Scientist: The target is the Arm DNA-binding domain-containing protein from Bordetella hinzii.

Target sequence: MPIQVVPLTDARCRRAAFKLGGKNKLPDGGGLYLELKPNGSKTWRMRYVRPSTGKESTLTFGNYPAVSLAAAREKRAEAERKIAAGQDPDLKAAAPPPPPPPATTACRRTPSR

Starting nanobody, numbered sequentially along the chain: EVQLVESGGGLVQPGGSLRLSCAASGSISNVKLMAWYRQAPGKGRELVAGITREGTTRYADSVKGRFTISRDNAKNTLYLQMNSLRPEDTAVYYCAFLMYSSRLGYLAFYWGQGTLVTVSS

Computed backbone of the complex, before any changes:
Amino acid sequence: MPIQVVPLTDARCRRAAFKLGGKNKLPDGGGLYLELKPNGSKTWRMRYVRPSTGKESTLTFGNYPAVSLAAAREKRAEAERKIAAGQDPDLKAAAPPPPPPPATTACRRTPSR
Amino acid sequence: EVQLVESGGGLVQPGGSLRLSCAASGSISNVKLMAWYRQAPGKGRELVAGITREGTTRYADSVKGRFTISRDNAKNTLYLQMNSLRPEDTAVYYCAFLMYSSRLGYLAFYWGQGTLVTVSS
Repeated sequence: MPIQVVPLTDARCRRAAFKLGGKNKLPDGGGLYLELKPNGSKTWRMRYVRPSTGKESTLTFGNYPAVSLAAAREKRAEAERKIAAGQDPDLKAAAPPPPPPPATTACRRTPSR
Repeated sequence: EVQLVESGGGLVQPGGSLRLSCAASGSISNVKLMAWYRQAPGKGRELVAGITREGTTRYADSVKGRFTISRDNAKNTLYLQMNSLRPEDTAVYYCAFLMYSSRLGYLAFYWGQGTLVTVSS
């Protein structure tokens, strides 16, 4: 039973709000999702498999809108590249997460439908 | 669906050698990483060796120089040659293929059931 994910748009990211008892994790694909929190913050997270242990884990890329949809997708792609190379995407003794990249492109991704 | 079957485990004396094999079958496409993991009793699972789609190999520090990962892409088979075995290598060894899972929507490992390697004098 395949999961089909409709990618987010910037408008969706901007308008989304936490809903008690509702859907508060908005997937974008590739394990990336926007987490809506009760305090109103929106946090980019990514489900992935940690190569060092083979266990599922979650990355945090920062909050929307400081981290744009386009930037979050770039961070997901970079993390995927490291995972495919057998490397943990957030090396355990590493410095704090890098600052958000400059916004370059509006949130825009369409899976083939 | 993908099925992975490990073989080649067993009991061996320290200093001995074993060759593990992992045969994959089913809908195998675009495998990003093929890897061996191990889990000793009472310990967490750890990466032993991996080989990327491009052929780049990677080893845990504890096995470098003693273990060699290789593959035969025509047969979808992954190997681990284990030389100079030590008691601390005792573990269940798991084969894992990293592929995109359409069911989950992200990269995931497909796992074998494991093969036991015991290194004991």

Colleague: All structures and outcomes here are computed predictions, not laboratory measurements.

Scientist: The first mutant is F109H. Phe109, in the binder's CDR3 loop, rests against target Val49 and Gly54. How does histidine compare?

Colleague: Predicted affinity is lower, so the starting design remains our reference. No reliable binding pose emerges. Histidine may be too polar for that nonpolar patch.

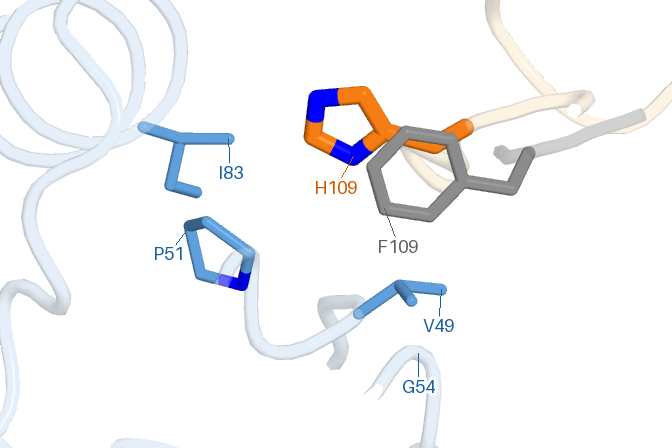
F109H near target Val49 and Gly54, with the old side chain gray, the new one orange and target residues blue. The close-ups each come from a single predicted structure, whose polar contacts are dashed; a bond that most other predictions lack is treated as absent in the text.

Scientist: What about Y106R? This CDR3 tyrosine lies against target Gly30, Gly31 and Arg47 and hydrogen-bonds to Glu56.

Colleague: Predicted affinity is much higher, and this becomes the reference. Arginine keeps those neighbors and forms a salt bridge with target Glu56. That charge pairing probably outweighs both the nearby positive charge of target Arg47 and a lost contact between binder Arg58 and target Gly86.

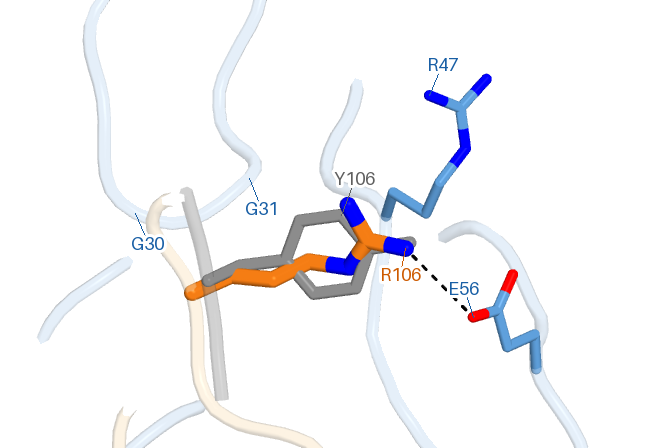
Y106R among target Gly30, Gly31, Arg47 and Glu56.

Scientist: Next door, binder Gly105 shares a backbone hydrogen bond with target Gly30. What does G105Y do?

Colleague: It is computed to be strongly unfavorable, with no dependable pose. Such a close approach between backbones may leave no room for a side chain.

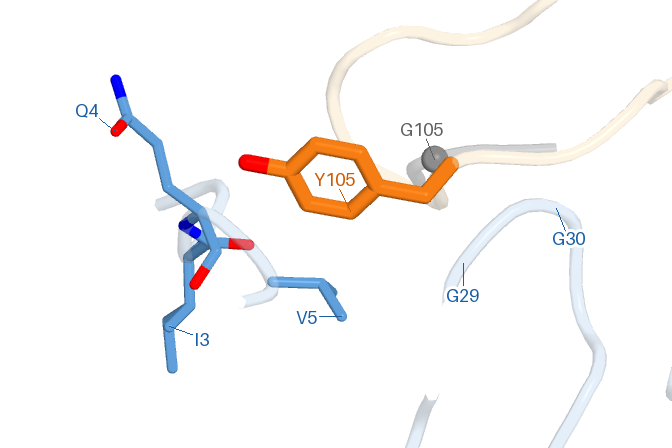
G105Y overlaid on the reference pose, near target Ile3, Gly29 and Gly30.

Scientist: Suppose we combine S102G, R103Y and R106Y in CDR3. Ser102 grazes target Pro2, Arg103 grazes Pro2 and Ile3, and Arg106 makes the salt bridge.

Colleague: Predicted affinity falls far below the reference, and the binder's placement is uncertain. Losing the salt bridge is a plausible cause, but the other mutations could contribute.

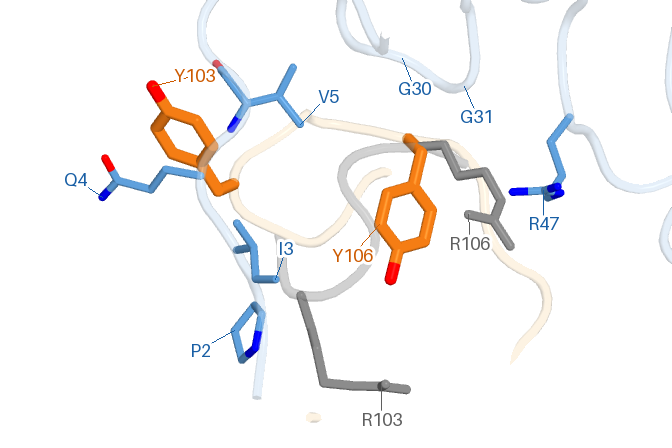
R106Y and R103Y overlaid on the reference pose, with target Pro2, Ile3, Gly30 and Arg47.

Scientist: And R106I alone, replacing the arginine paired with target Glu56?

Colleague: Predicted affinity is much lower. No trustworthy pose appears, and I suspect that a short, branched hydrocarbon cannot make up for the missing charge pair.

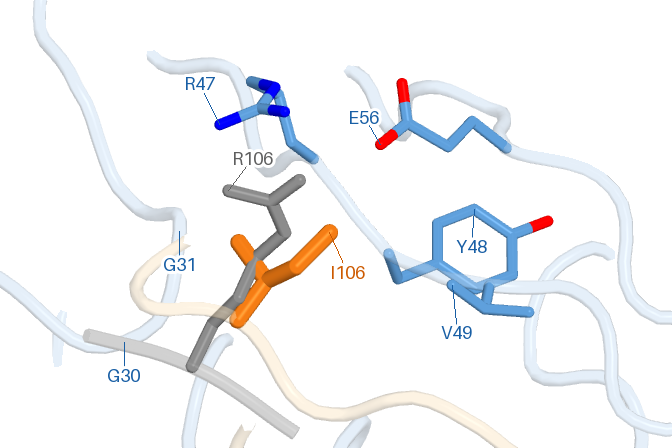
R106I beside target Gly30, Gly31, Arg47 and Glu56.

Scientist: Leu107 in CDR3 leans on Glu80 in a target helix. How does L107S fare?

Colleague: It is computed to be very unfavorable, leaving the pose unresolved. Although glutamate is charged, its side chain has a nonpolar stretch, which leucine may cover better than a small, polar serine.

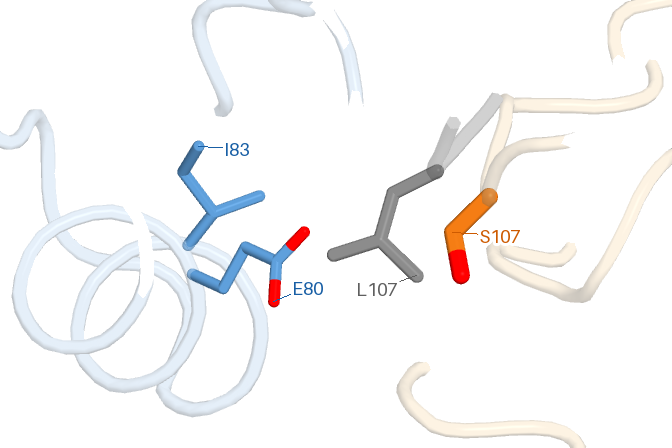
L107S overlaid on the reference pose, near target Glu80 and Ile83.

Scientist: Take R58P, R106L and F109L together. Arg58 in CDR2 hydrogen-bonds to the backbone of target Ala85 and touches Gln87. Binder Arg106 pairs with target Glu56, and Phe109 covers target Val49 and Gly54.

Colleague: That mutant has far lower predicted affinity and cannot be placed reliably. Removing two polar interactions could explain it, though the individual effects are not separated here.

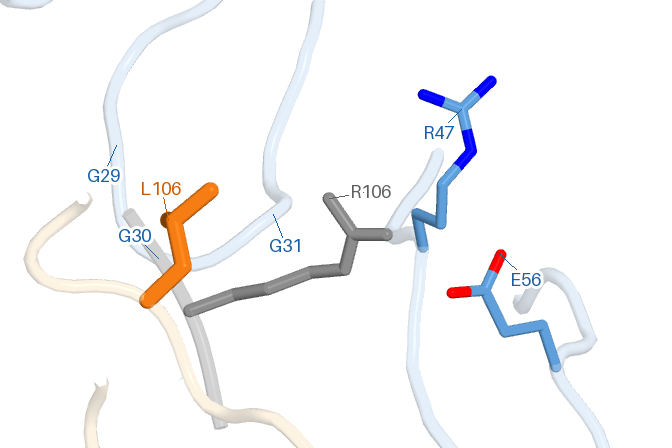
R106L overlaid on the reference pose, with target Gly30, Arg47 and Glu56.

Scientist: What does F109L do by itself, where phenylalanine meets target Val49 and Gly54?

Colleague: Predicted affinity is higher, so the reference now carries Y106R and F109L. Leucine keeps both contacts, and binder Arg58 regains target Gly86. A smaller side chain that is still hydrophobic seems to fit better. The preceding combination therefore concealed a favorable mutation.

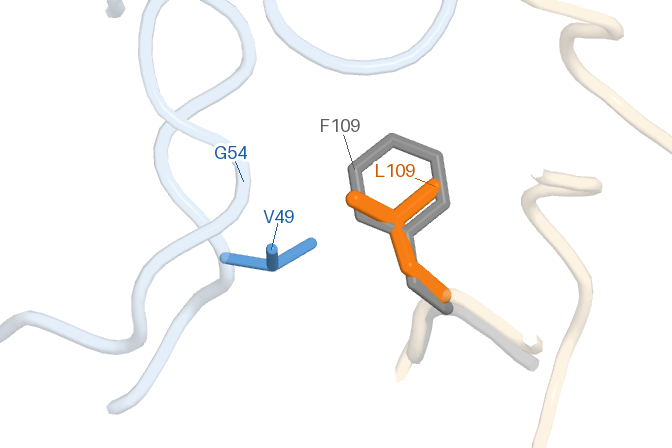
F109L beside target Val49 and Gly54.

Scientist: Back at binder Gly105, with its backbone bond to target Gly30, what about G105D?

Colleague: Predicted affinity drops sharply, and no clear pose remains. With both aspartate and tyrosine disfavored, the loop may need glycine's small size or its unusual backbone freedom.

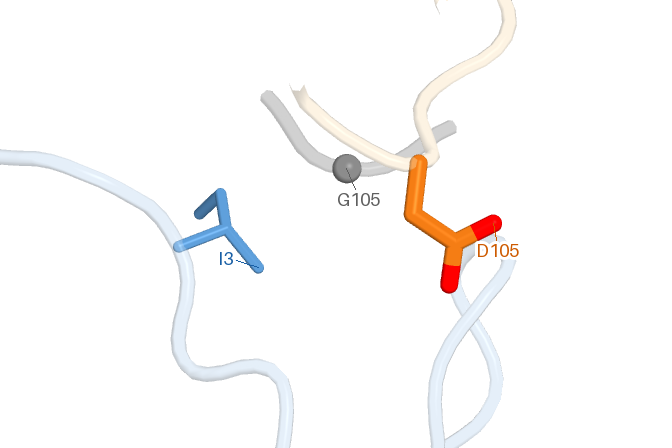
G105D overlaid on the reference pose, near target Ile3.

Scientist: Binder Arg106 lies along target Gly30, Gly31 and Arg47 as it reaches Glu56. What happens with R106S?

Colleague: The mutation is computed to be highly unfavorable, without a settled pose. Serine is uncharged and probably too short to supply the same packing.

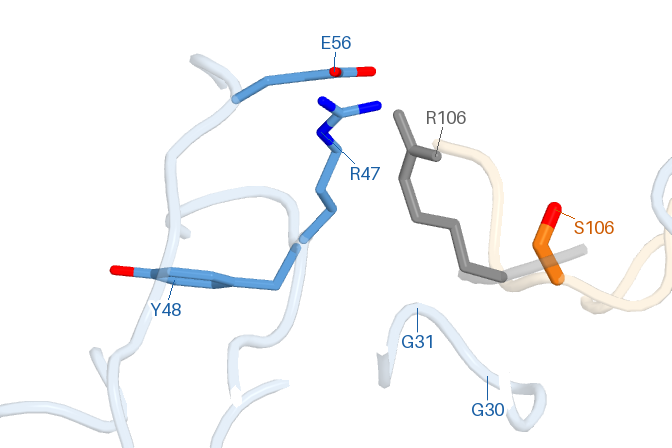
R106S overlaid on the reference pose, with target Gly30, Arg47 and Glu56.

Scientist: And R106Y, trading the arginine that bridges to target Glu56 for the original tyrosine?

Colleague: Predicted affinity is far lower. Tyrosine hydrogen-bonds to that glutamate in the starting design, but here the pose is uncertain. The preference for arginine holds with either phenylalanine or leucine at binder position 109, again suggesting that charge matters.

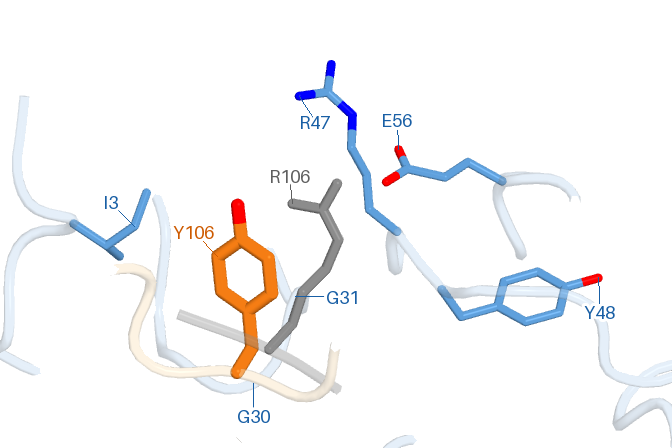
R106Y overlaid on the reference pose, with target Gly30, Gly31, Arg47 and Glu56.

Scientist: Consider L33D, L107Y and L109K. Leu33 in CDR1 touches target Gly86, Leu107 touches target Glu80, and Leu109 touches target Val49 and Gly54.

Colleague: The set is computed to be strongly unfavorable. The binder sits differently, with Tyr107 on target Val49, while Asp33 and Lys109 make no lasting contact. Putting charges at two packing positions may disrupt the fit, but no single mutation can be blamed.

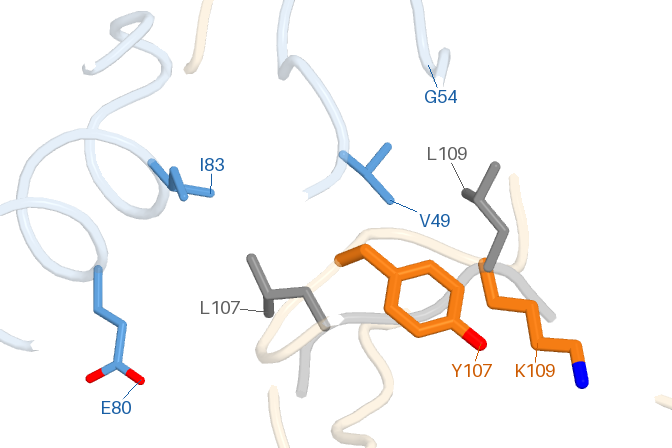
L107Y and L109K with target Val49, Gly54, Glu80 and Ile83.

Scientist: Thr52 in CDR2 sits against target Ala85. How does T52L compare?

Colleague: Predicted affinity is lower. Leucine still touches Ala85, but binder Leu33 and Arg58 lose target Gly86, and binder Leu107 loses target Glu80. The extra bulk may hold neighboring residues away from the target.

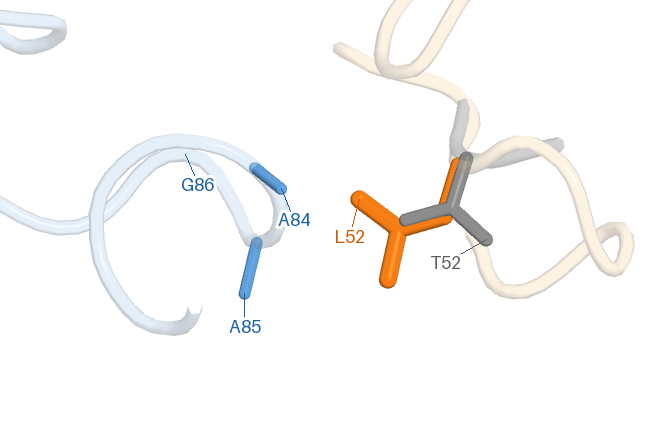
T52L near target Ala84, Ala85 and Gly86, with the reference overlaid on the mutant's pose.

Scientist: What about R103G, R106G and L107T? In the reference, Arg103 brushes target Pro2 and Ile3, Arg106 pairs with target Glu56, and Leu107 meets target Glu80.

Colleague: Much lower affinity is predicted, with no convincing pose. Shortening all three probably strips away packing along with the salt bridge, and two new glycines may loosen CDR3.

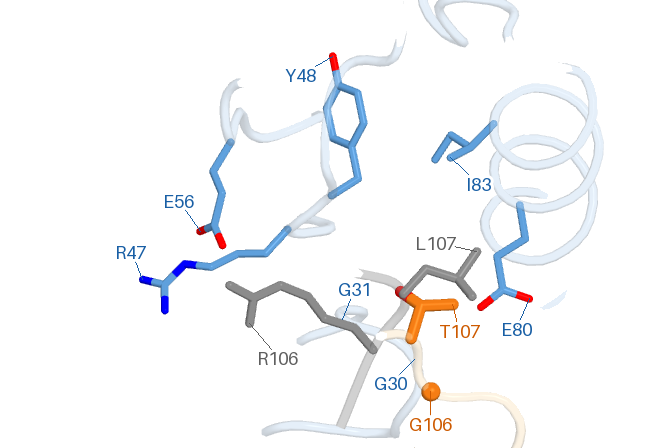
R106G and L107T overlaid on the reference pose, with target Arg47, Glu56, Glu80 and Ile83.

Scientist: Another mutant combines L33F and M34K in CDR1 with T56E in CDR2. Leu33 touches target Gly86, while binder Met34 and Thr56 have no consistent target contact. How does it fare?

Colleague: It is computed to be favorable, and all three mutations join the reference. Phe33 reaches target Ala85 as well as Gly86, whereas the binder's Lys34 and Glu56 still lack stable contacts. The broader ring might explain the gain, but no mutant isolates it.

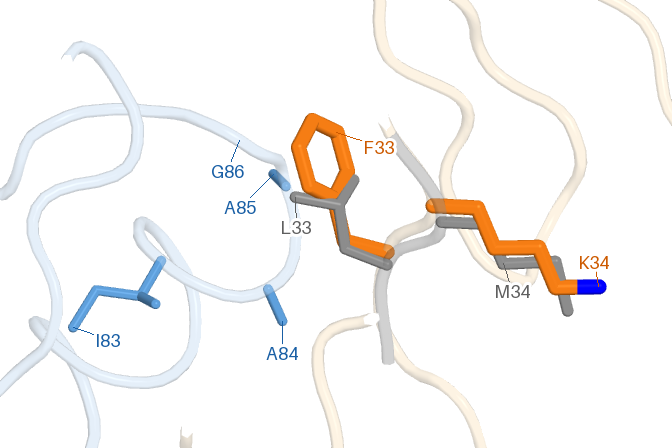
L33F and M34K with target Ile83, Ala84, Ala85 and Gly86.

Scientist: What does L109R do to the binder, where leucine rests on target Val49 and Gly54?

Colleague: It lowers predicted affinity greatly. Arginine keeps Val49 but loses Gly54. As with histidine, the likely problem is a polar group on a nonpolar patch.

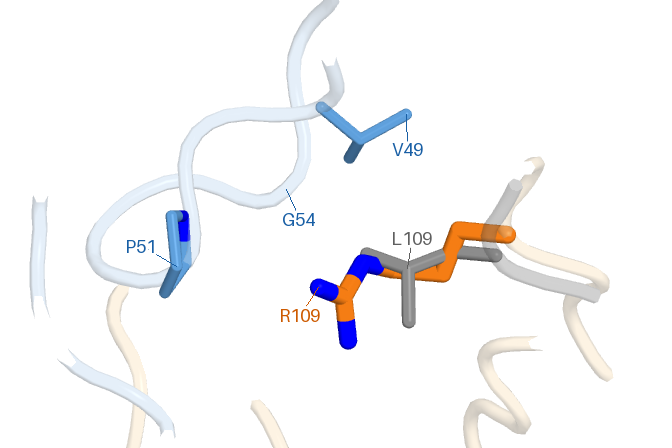
L109R beside target Val49, Pro51 and Gly54.

Scientist: And R106N, replacing the arginine that contacts target Gly30, Gly31, Arg47 and Glu56?

Colleague: Predicted affinity is far below the reference. The pose shifts, and asparagine only skims Gly30, Gly31 and Arg47. It seems to lack both the reach and the charge to engage target Glu56.

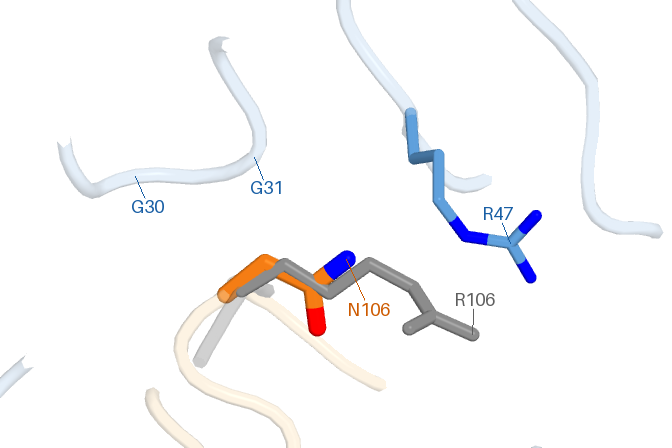
R106N near target Gly30, Gly31 and Arg47, with the reference overlaid on the mutant's pose.

Scientist: Which design comes out best overall?

Colleague: The one carrying L33F, M34K, T56E, Y106R and F109L. Its predicted affinity is much higher than the starting design's, and its interface is modelled with confidence.

Its sequence: EVQLVESGGGLVQPGGSLRLSCAASGSISNVKFKAWYRQAPGKGRELVAGITREGETRYADSVKGRFTISRDNAKNTLYLQMNSLRPEDTAVYYCAFLMYSSRLGRLALYWGQGTLVTVSS

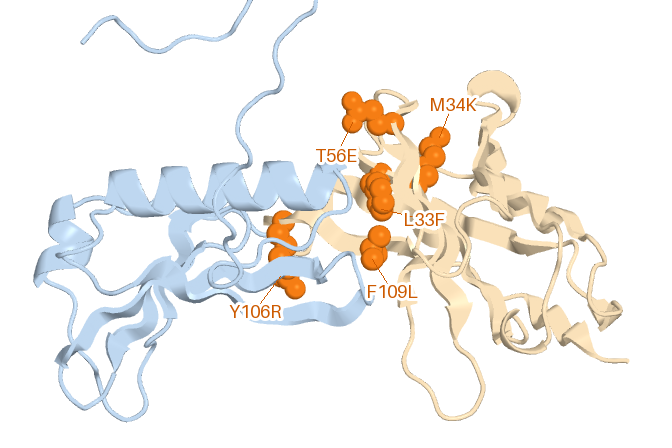
The whole final complex, with the target pale blue, the binder pale orange and side chains that differ from the start as orange spheres.

Scientist: So what does this target want from a binder?

Colleague: The predictions most clearly favor a CDR3 with glycine at 105 against the backbone of target Gly30, arginine at 106 reaching target Glu56, leucine at 107 on target Glu80, and hydrophobic leucine at 109 over target Val49 and Gly54. Near target Ala85, they prefer compact threonine to leucine at binder position 52. Phenylalanine at 33 is supported only together with M34K and T56E.

The modelled interface also uses framework Tyr37, Leu47 and Trp111 along target Pro51 to Gly54, binder Lys32 and Leu98 on the target helix, and binder Arg58 on target Gly86 and Gln87. None is mutated alone, so their preferences remain open.

The predictions argue against adding a side chain at 105, replacing the long, positive arginine at 106, shrinking 107 to a polar residue, adding bulk at 52, or putting a polar or positively charged group at 109.